# Fitting a nanobody to ribosomal protein uL18

This site on the large ribosomal subunit protein uL18 from Petrotoga mobilis poses a problem of mixed chemistry. Its strands expose aromatic rings beside small polar groups, while the neighbouring loops carry lysine and arginine. A nanobody has to cover the rings while leaving the polar groups with partners or with access to water. All structures and binding outcomes here come from computation, not from experiment.

Target sequence: MIKQLDKKALRQKRHLRVRKNVRGTSEKPRLTVFKSQKHIYAQIIDDTKGVTLASASTTQKQLKEKLEKTWDENAAKEVGKLIAEKAKEKGITEIVFDRSGYKYHGKVKALAEAARETGLKF

Starting nanobody, the first baseline: EVQLVESGGGLVQPGGSLTLSCAASGFTVGKANDAWYRQAPGKKRELVAGVANNGMLVYMDSVKGRFTISRDNAKNSVYLQMNSLRAEDTAVYYCAAYDGDDASYRYWGQGTLVTVSS

Predicted starting complex, target first:
Amino acid sequence: MIKQLDKKALRQKRHLRVRKNVRGTSEKPRLTVFKSQKHIYAQIIDDTKGVTLASASTTQKQLKEKLEKTWDENAAKEVGKLIAEKAKEKGITEIVFDRSGYKYHGKVKALAEAARETGLKF
Amino acid sequence: EVQLVESGGGLVQPGGSLTLSCAASGFTVGKANDAWYRQAPGKKRELVAGVANNGMLVYMDSVKGRFTISRDNAKNSVYLQMNSLRAEDTAVYYCAAYDGDDASYRYWGQGTLVTVSS
Repeated sequence: MIKQLDKKALRQKRHLRVRKNVRGTSEKPRLTVFKSQKHIYAQIIDDTKGVTLASASTTQKQLKEKLEKTWDENAAKEVGKLIAEKAKEKGITEIVFDRSGYKYHGKVKALAEAARETGLKF
Repeated sequence: EVQLVESGGGLVQPGGSLTLSCAASGFTVGKANDAWYRQAPGKKRELVAGVANNGMLVYMDSVKGRFTISRDNAKNSVYLQMNSLRAEDTAVYYCAAYDGDDASYRYWGQGTLVTVSS
């Protein structure tokens, strides 16, 4: 049986979800986030080359051993600190932050603010 | 109503390939963060692969180079191409999605069984 979709609800979802297309460069790469059920991931990406310059996640031993929970705001702060430290080791000081469609609050905000406090400019 | 319907599971020999499909309704696949999870018997559900709405890709270490997540916006579907399958890949595979306005709220399919056996 084919169910009809609510066209009004679909239009409202698409309207509310108008997304900016954030791109990074080699000089100002893109810091972006992904959240899974148990883990938080961050990557710094050079969009002109399609490569990941640095990555940090709660699946990495350094953070996994340190954290009681790998999915809360404290975990997000630690991922933000770690990705910023890795970026600085590679000479990256400026980035563009990409919310990945998430609202700027909670874990996403905690990650971004920790990265900024650790020295990334954005 | 959001629905995710997985298909493509089955029995396959080690070294074989399968393509899992996830047909979505009630939201636009390209505007969500999408993922495949799996749960083997007696184990916790774990992320296999994810793709953010901005194209960021995440893979668990054991599947990197063998599995590929992708989206087809025209069909409003998410795929998992699984190559070089191993016995430890045997699990129920679930499609999952996150709405941008409700990032803590996750949508799940009912699952499709993949069995890798001689």

## A32F and Y98F

Binder A32 in CDR1 has no steady contact, and Y98 in CDR3 grazes target F34, K35, S36 and Y102. With phenylalanine at both, the mutant is a poorer predicted binder. It cannot be placed reliably, and the added bulk cannot be separated from the lost hydroxyl.

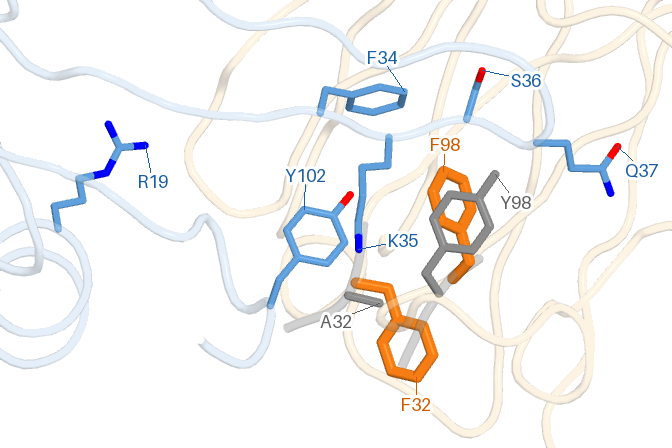
A32F and Y98F near target F34, K35 and Y102, with old side chains gray, new ones orange and target residues blue. Throughout, dashed lines are the polar contacts of just the one model drawn; the discussion ignores those that don't recur across predictions.

## N53S

In CDR2, N53 brushes target R19, S100 and G101. Serine is expected to reduce affinity. It does gain a hydrogen bond to the target's S100 backbone, so the contacts leave the loss unexplained.

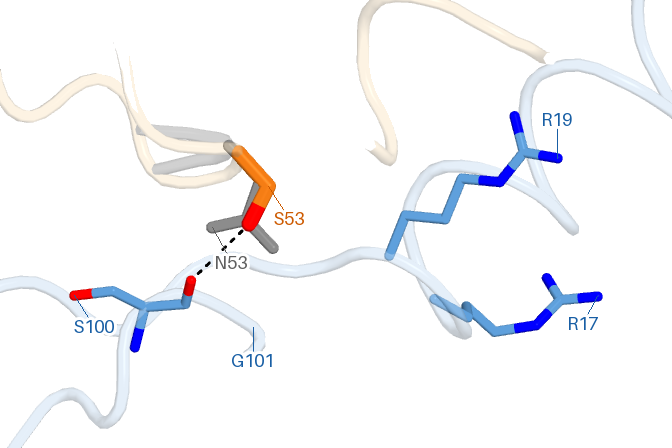
N53S beside target R19, S100 and G101.

## L57S and A103W

Binder L57 in CDR2 hydrogen-bonds through its backbone to target Q43, and A103 in CDR3 just reaches target K35. Predicted affinity falls with this pair. Serine keeps the bond and tryptophan rests against target K35 and S36, but binder N33 moves its packing from target Y102 to F34. That rearrangement may outweigh the new contact.

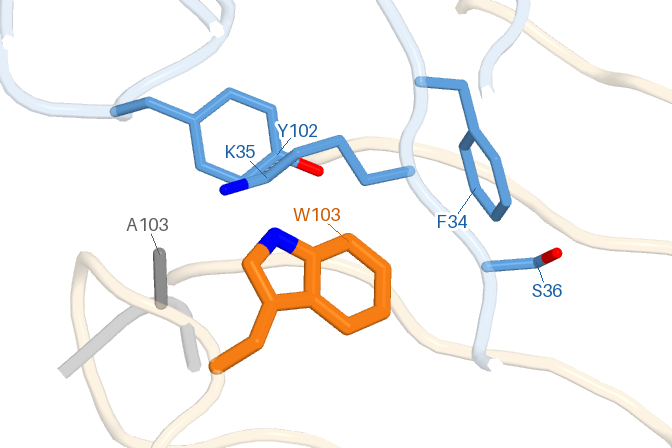
A103W with target F34, K35, S36 and Y102.

## K31Q and A103D

The backbone of K31 in CDR1 hydrogen-bonds to target R19, while binder A103 skims target K35. Together the edits are expected to enhance affinity, and both enter the baseline. In a shifted pose, Q31 lies against target V18, and D103 forms salt bridges with target K35 and K107. Removing a positive charge and adding a negative one plausibly suits this basic surface, though neither edit is tested alone.

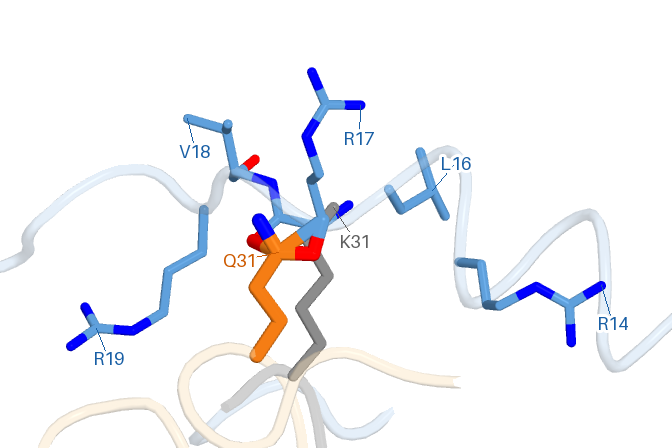
K31Q near target R17, V18 and R19.

## V58T

V58 in CDR2 sits against the rings of target F34 and Y41. The threonine mutant is a far poorer predicted binder, with no dependable pose. Threonine has nearly the shape of valine, so the likely cost is putting a hydroxyl where a methyl meets aromatic surface.

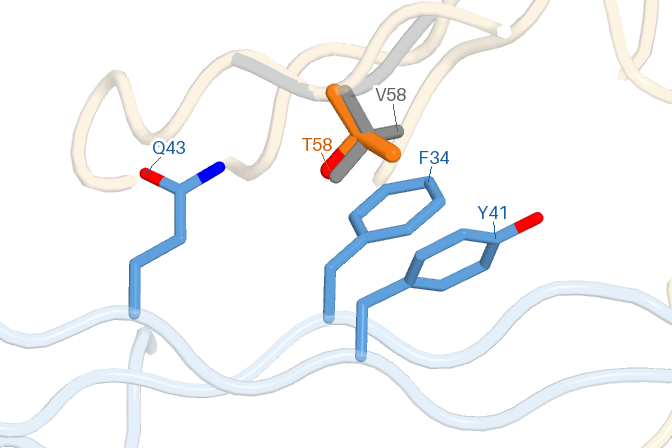
V58T with target F34, Y41 and Q43.

## D102W and Y105L

Both CDR3 residues make glancing contacts, D102 with target K35 and Y105 with target F34, K35 and S36. The pair is expected to reduce affinity. Tryptophan packs against target F34, K35 and Y102 and hydrogen-bonds to the last, while leucine finds no steady partner. The pose shifts and binder N33 loses its bond to the target's S100 backbone, which may offset the added packing.

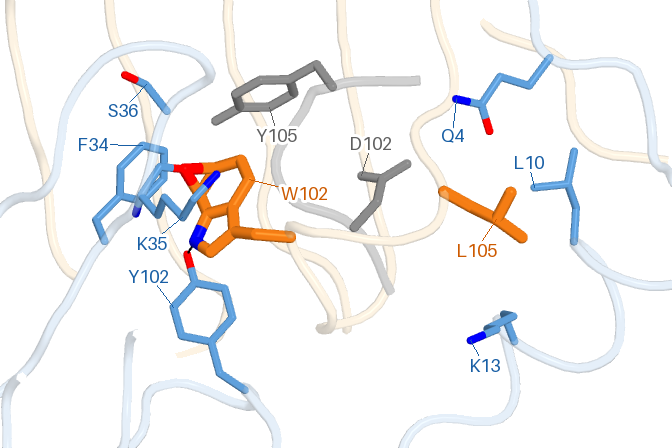
D102W and Y105L with target F34, K35, S36 and Y102.

## Y105D

Here binder Y105, at the fringe of target F34, K35 and S36, changes alone. Predicted affinity is about the same, and the baseline keeps tyrosine. Aspartate forms a salt bridge with target R11, but binder D103 loses both of its own, suggesting a roughly even trade.

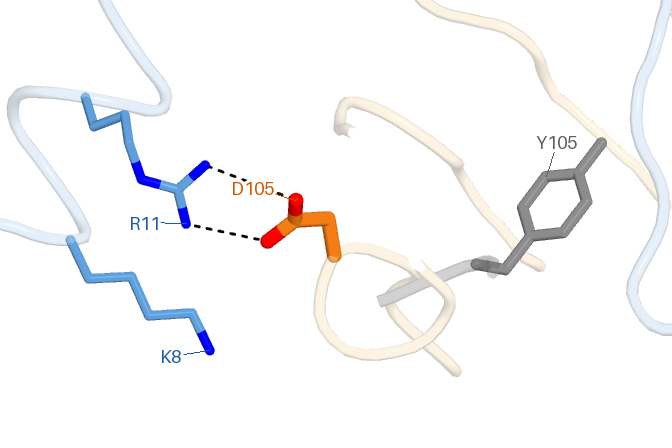
Y105D near target K8 and R11, with the old binder laid onto the new pose.

## Y98E

In the current baseline, binder Y98 leans on target Y102. Glutamate leaves expected affinity essentially unchanged and is not kept. It only grazes target K35 and Y102, the pose shifts, and binder D103 loses its salt bridges. Neither the ring nor those bridges appears indispensable.

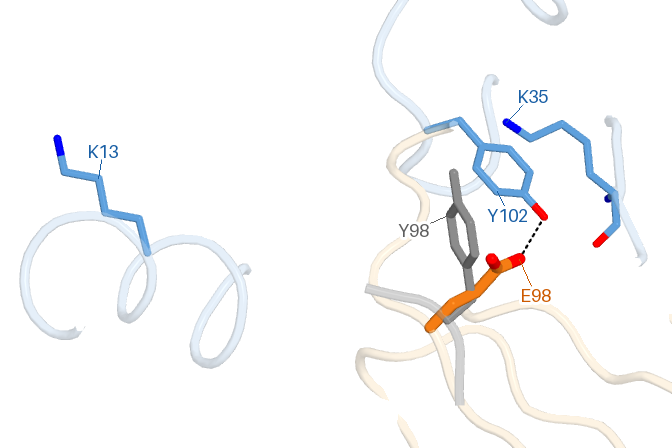
Y98E with target K13, K35 and Y102.

## N54D

N54 in CDR2 hydrogen-bonds to target T32, D98 and S100. Aspartate is expected to reduce affinity sharply, and no reliable complex emerges. The edit preserves shape but removes the amide's hydrogen-bond donor, and it probably sets a negative charge against target D98.

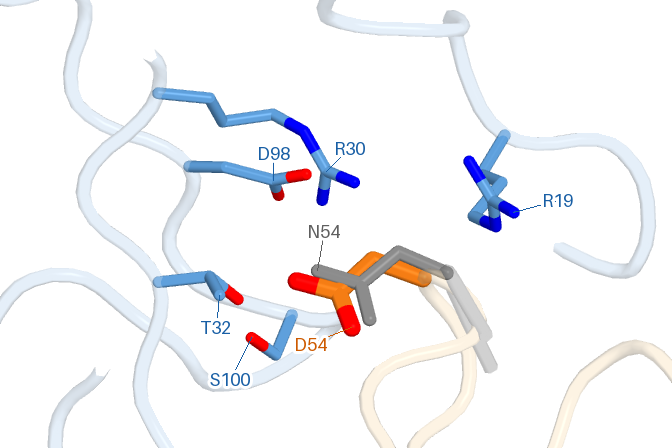
N54D laid onto the earlier pose, near target T32, D98 and S100.

## G50A

G50 in CDR2 lies just within reach of target F34. Adding a methyl gives a much poorer predicted binder. Alanine does meet the ring, but the pose moves, and binder N33 and Y37 lose their bonds to the target backbone at S100 and Q37. Glycine seems to leave the room needed for close approach.

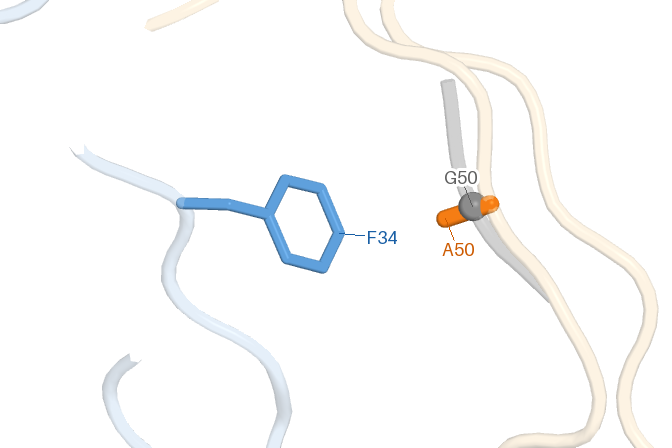
G50A beside target F34.

## N54R and R106F

Binder N54 bonds to target T32, D98 and S100, whereas R106 in CDR3 has no steady partner. Predicted affinity drops steeply with these edits. R54 reaches instead to target N21 and V22, and its backbone bonds to target R30, whose like charge is close by. Binder F106 only brushes target Q37. Given N54D, losing the asparagine network is the likelier cause.

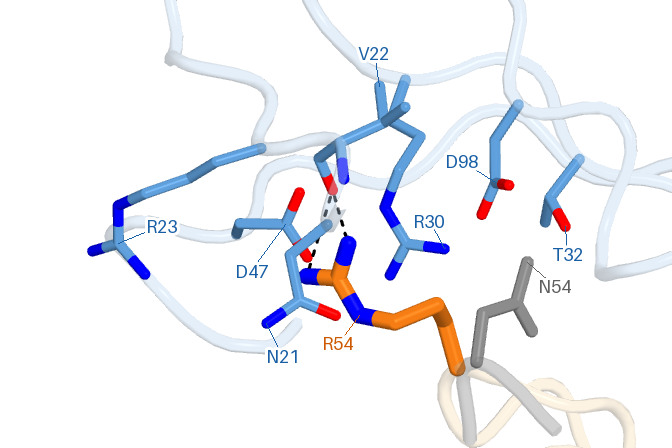
N54R among target N21, V22, R30, T32 and D98.

## M56H and D101N

M56 in CDR2 lies across target T32, V33, F34, Y41, A42 and Q43, and D101 in CDR3 forms a salt bridge with target K103. This mutant is a far poorer predicted binder and has no well-defined pose. Rigid, polar histidine may fit the strands less well than flexible methionine, though the lost charge could also contribute.

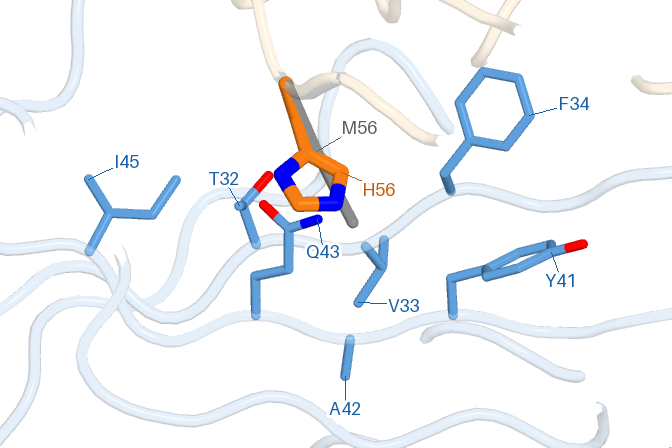
M56H laid onto the earlier pose, with target T32, F34, Y41 and Q43.

## G100Q

G100 in CDR3 makes only faint contact with target K103. Glutamine is expected to enhance affinity and joins the baseline. It hydrogen-bonds to the target's G101 backbone and lies against Y102. Binder Y105 gains a bond to the target's K35 backbone, while binder D103 lets go of target K107. The gain probably comes from reaching loop surface that glycine cannot cover.

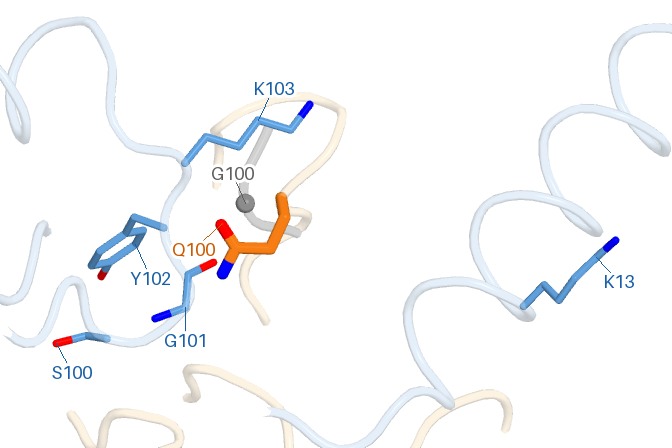
G100Q beside target G101, Y102 and K103.

## G50M and L57H

Binder G50 skims target F34, and the backbone of binder L57 bonds to target Q43. A large loss of predicted affinity follows, with no trustworthy placement. Since even alanine is costly at position 50, crowding by methionine is the main suspect, although histidine's share is unknown.

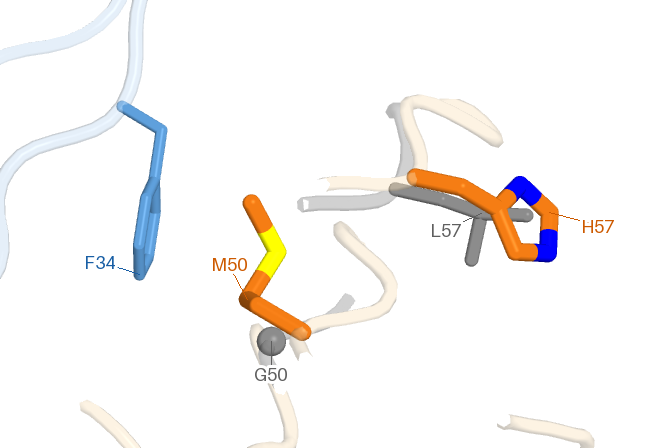
G50M and L57H with target F34.

## M56D

Binder M56, spanning the target strands around F34 and Y41, now changes alone. Aspartate is expected to reduce affinity greatly, and the pose becomes uncertain. A short carboxylate presumably gives up methionine's broad packing and is costly to strip of water.

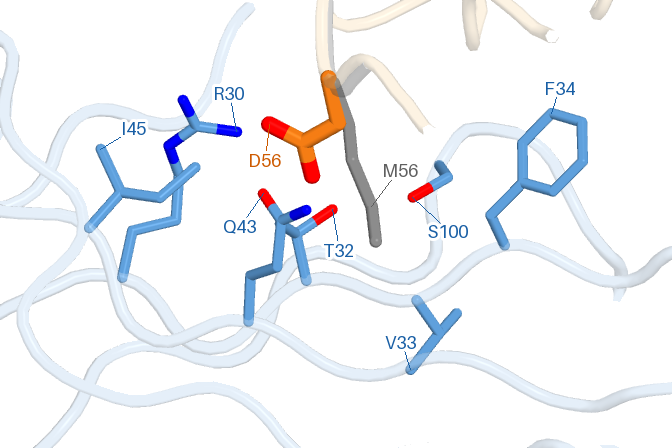
M56D laid onto the earlier pose, with target T32, V33, F34 and Q43.

## N33D and Y105R

N33 in CDR1 hydrogen-bonds to target Y102 and the S100 backbone. Binder Y105 bonds to the target's K35 backbone and touches S36 and Q37. The double mutant is a much poorer predicted binder, without a convincing pose. Aspartate may break the amide's bonds, and arginine may be repelled by nearby target lysines; either could be responsible.

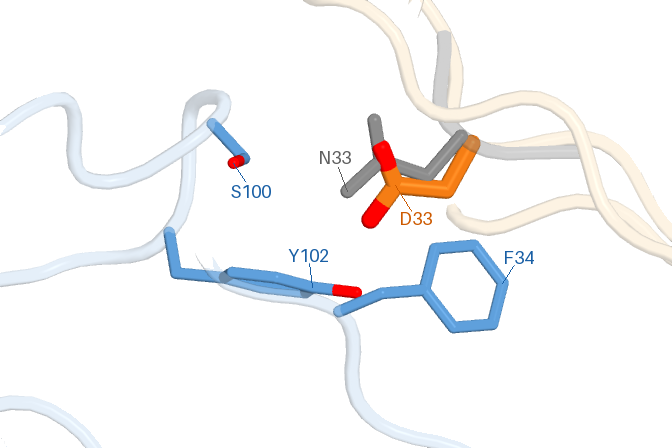
N33D laid onto the earlier pose, near target F34, S100 and Y102.

## D99L and Q100L

In CDR3, D99 has no steady contact, while Q100 bonds to the target's G101 backbone and rests on Y102. The two leucines make a better predicted binder, and both are kept. L100 covers target G101 and Y102, while L99 still lacks a partner. The pose shifts, with binder D103 and R106 bonding to the target backbone at K103 and K35, respectively. Binder D101 and D103 lose their salt bridges, and Y105 its hydrogen bond. Nonpolar packing and a reseated loop may both help, but neither edit can take sole credit.

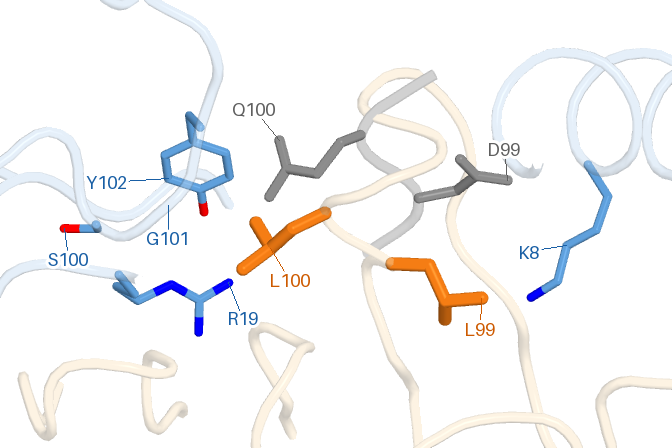
D99L and Q100L near target S100, G101 and Y102, with the old binder laid onto the new pose.

## The design with K31Q, D99L, G100L and A103D

This last baseline is the best of the series, a far better predicted binder than the start, with a confidently modelled interface.

Final sequence: EVQLVESGGGLVQPGGSLTLSCAASGFTVGQANDAWYRQAPGKKRELVAGVANNGMLVYMDSVKGRFTISRDNAKNSVYLQMNSLRAEDTAVYYCAAYLLDDDSYRYWGQGTLVTVSS

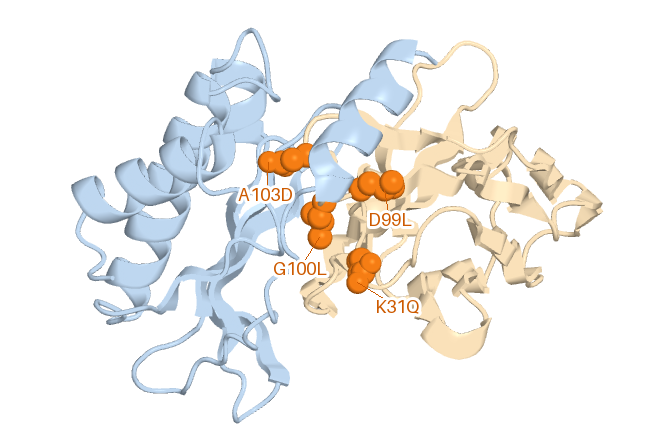
The final complex, with the target pale blue, the binder pale orange and side chains that differ from the start as orange spheres.

## What this target wants

The predictions favor a closely fitted CDR2. That means a neutral amide at binder position 54 for target T32, D98 and S100, methionine at 56 and valine at 58 against target F34 and Y41, and glycine at 50 to leave room. The backbone of binder L57 holds target Q43. Around this core, binder N33 bonds to target S100 and Y102, and framework Y37, L47 and W108 meet target S36, Q37 and Y41.

CDR3 allows more variation. Designs with glutamine or leucine at binder position 100, reaching target G101 and Y102, fare well, with leucine tested only alongside L99. Binder Q31 and D103 are favored as a pair, although individual salt bridges appear exchangeable.

The predictions argue against charge at binder position 54, polar side chains at 56 or 58, and added bulk at 50. They also warn against adding contacts, as the CDR3 tryptophans do, in designs that disturb the hold of binder N33 on the target loop.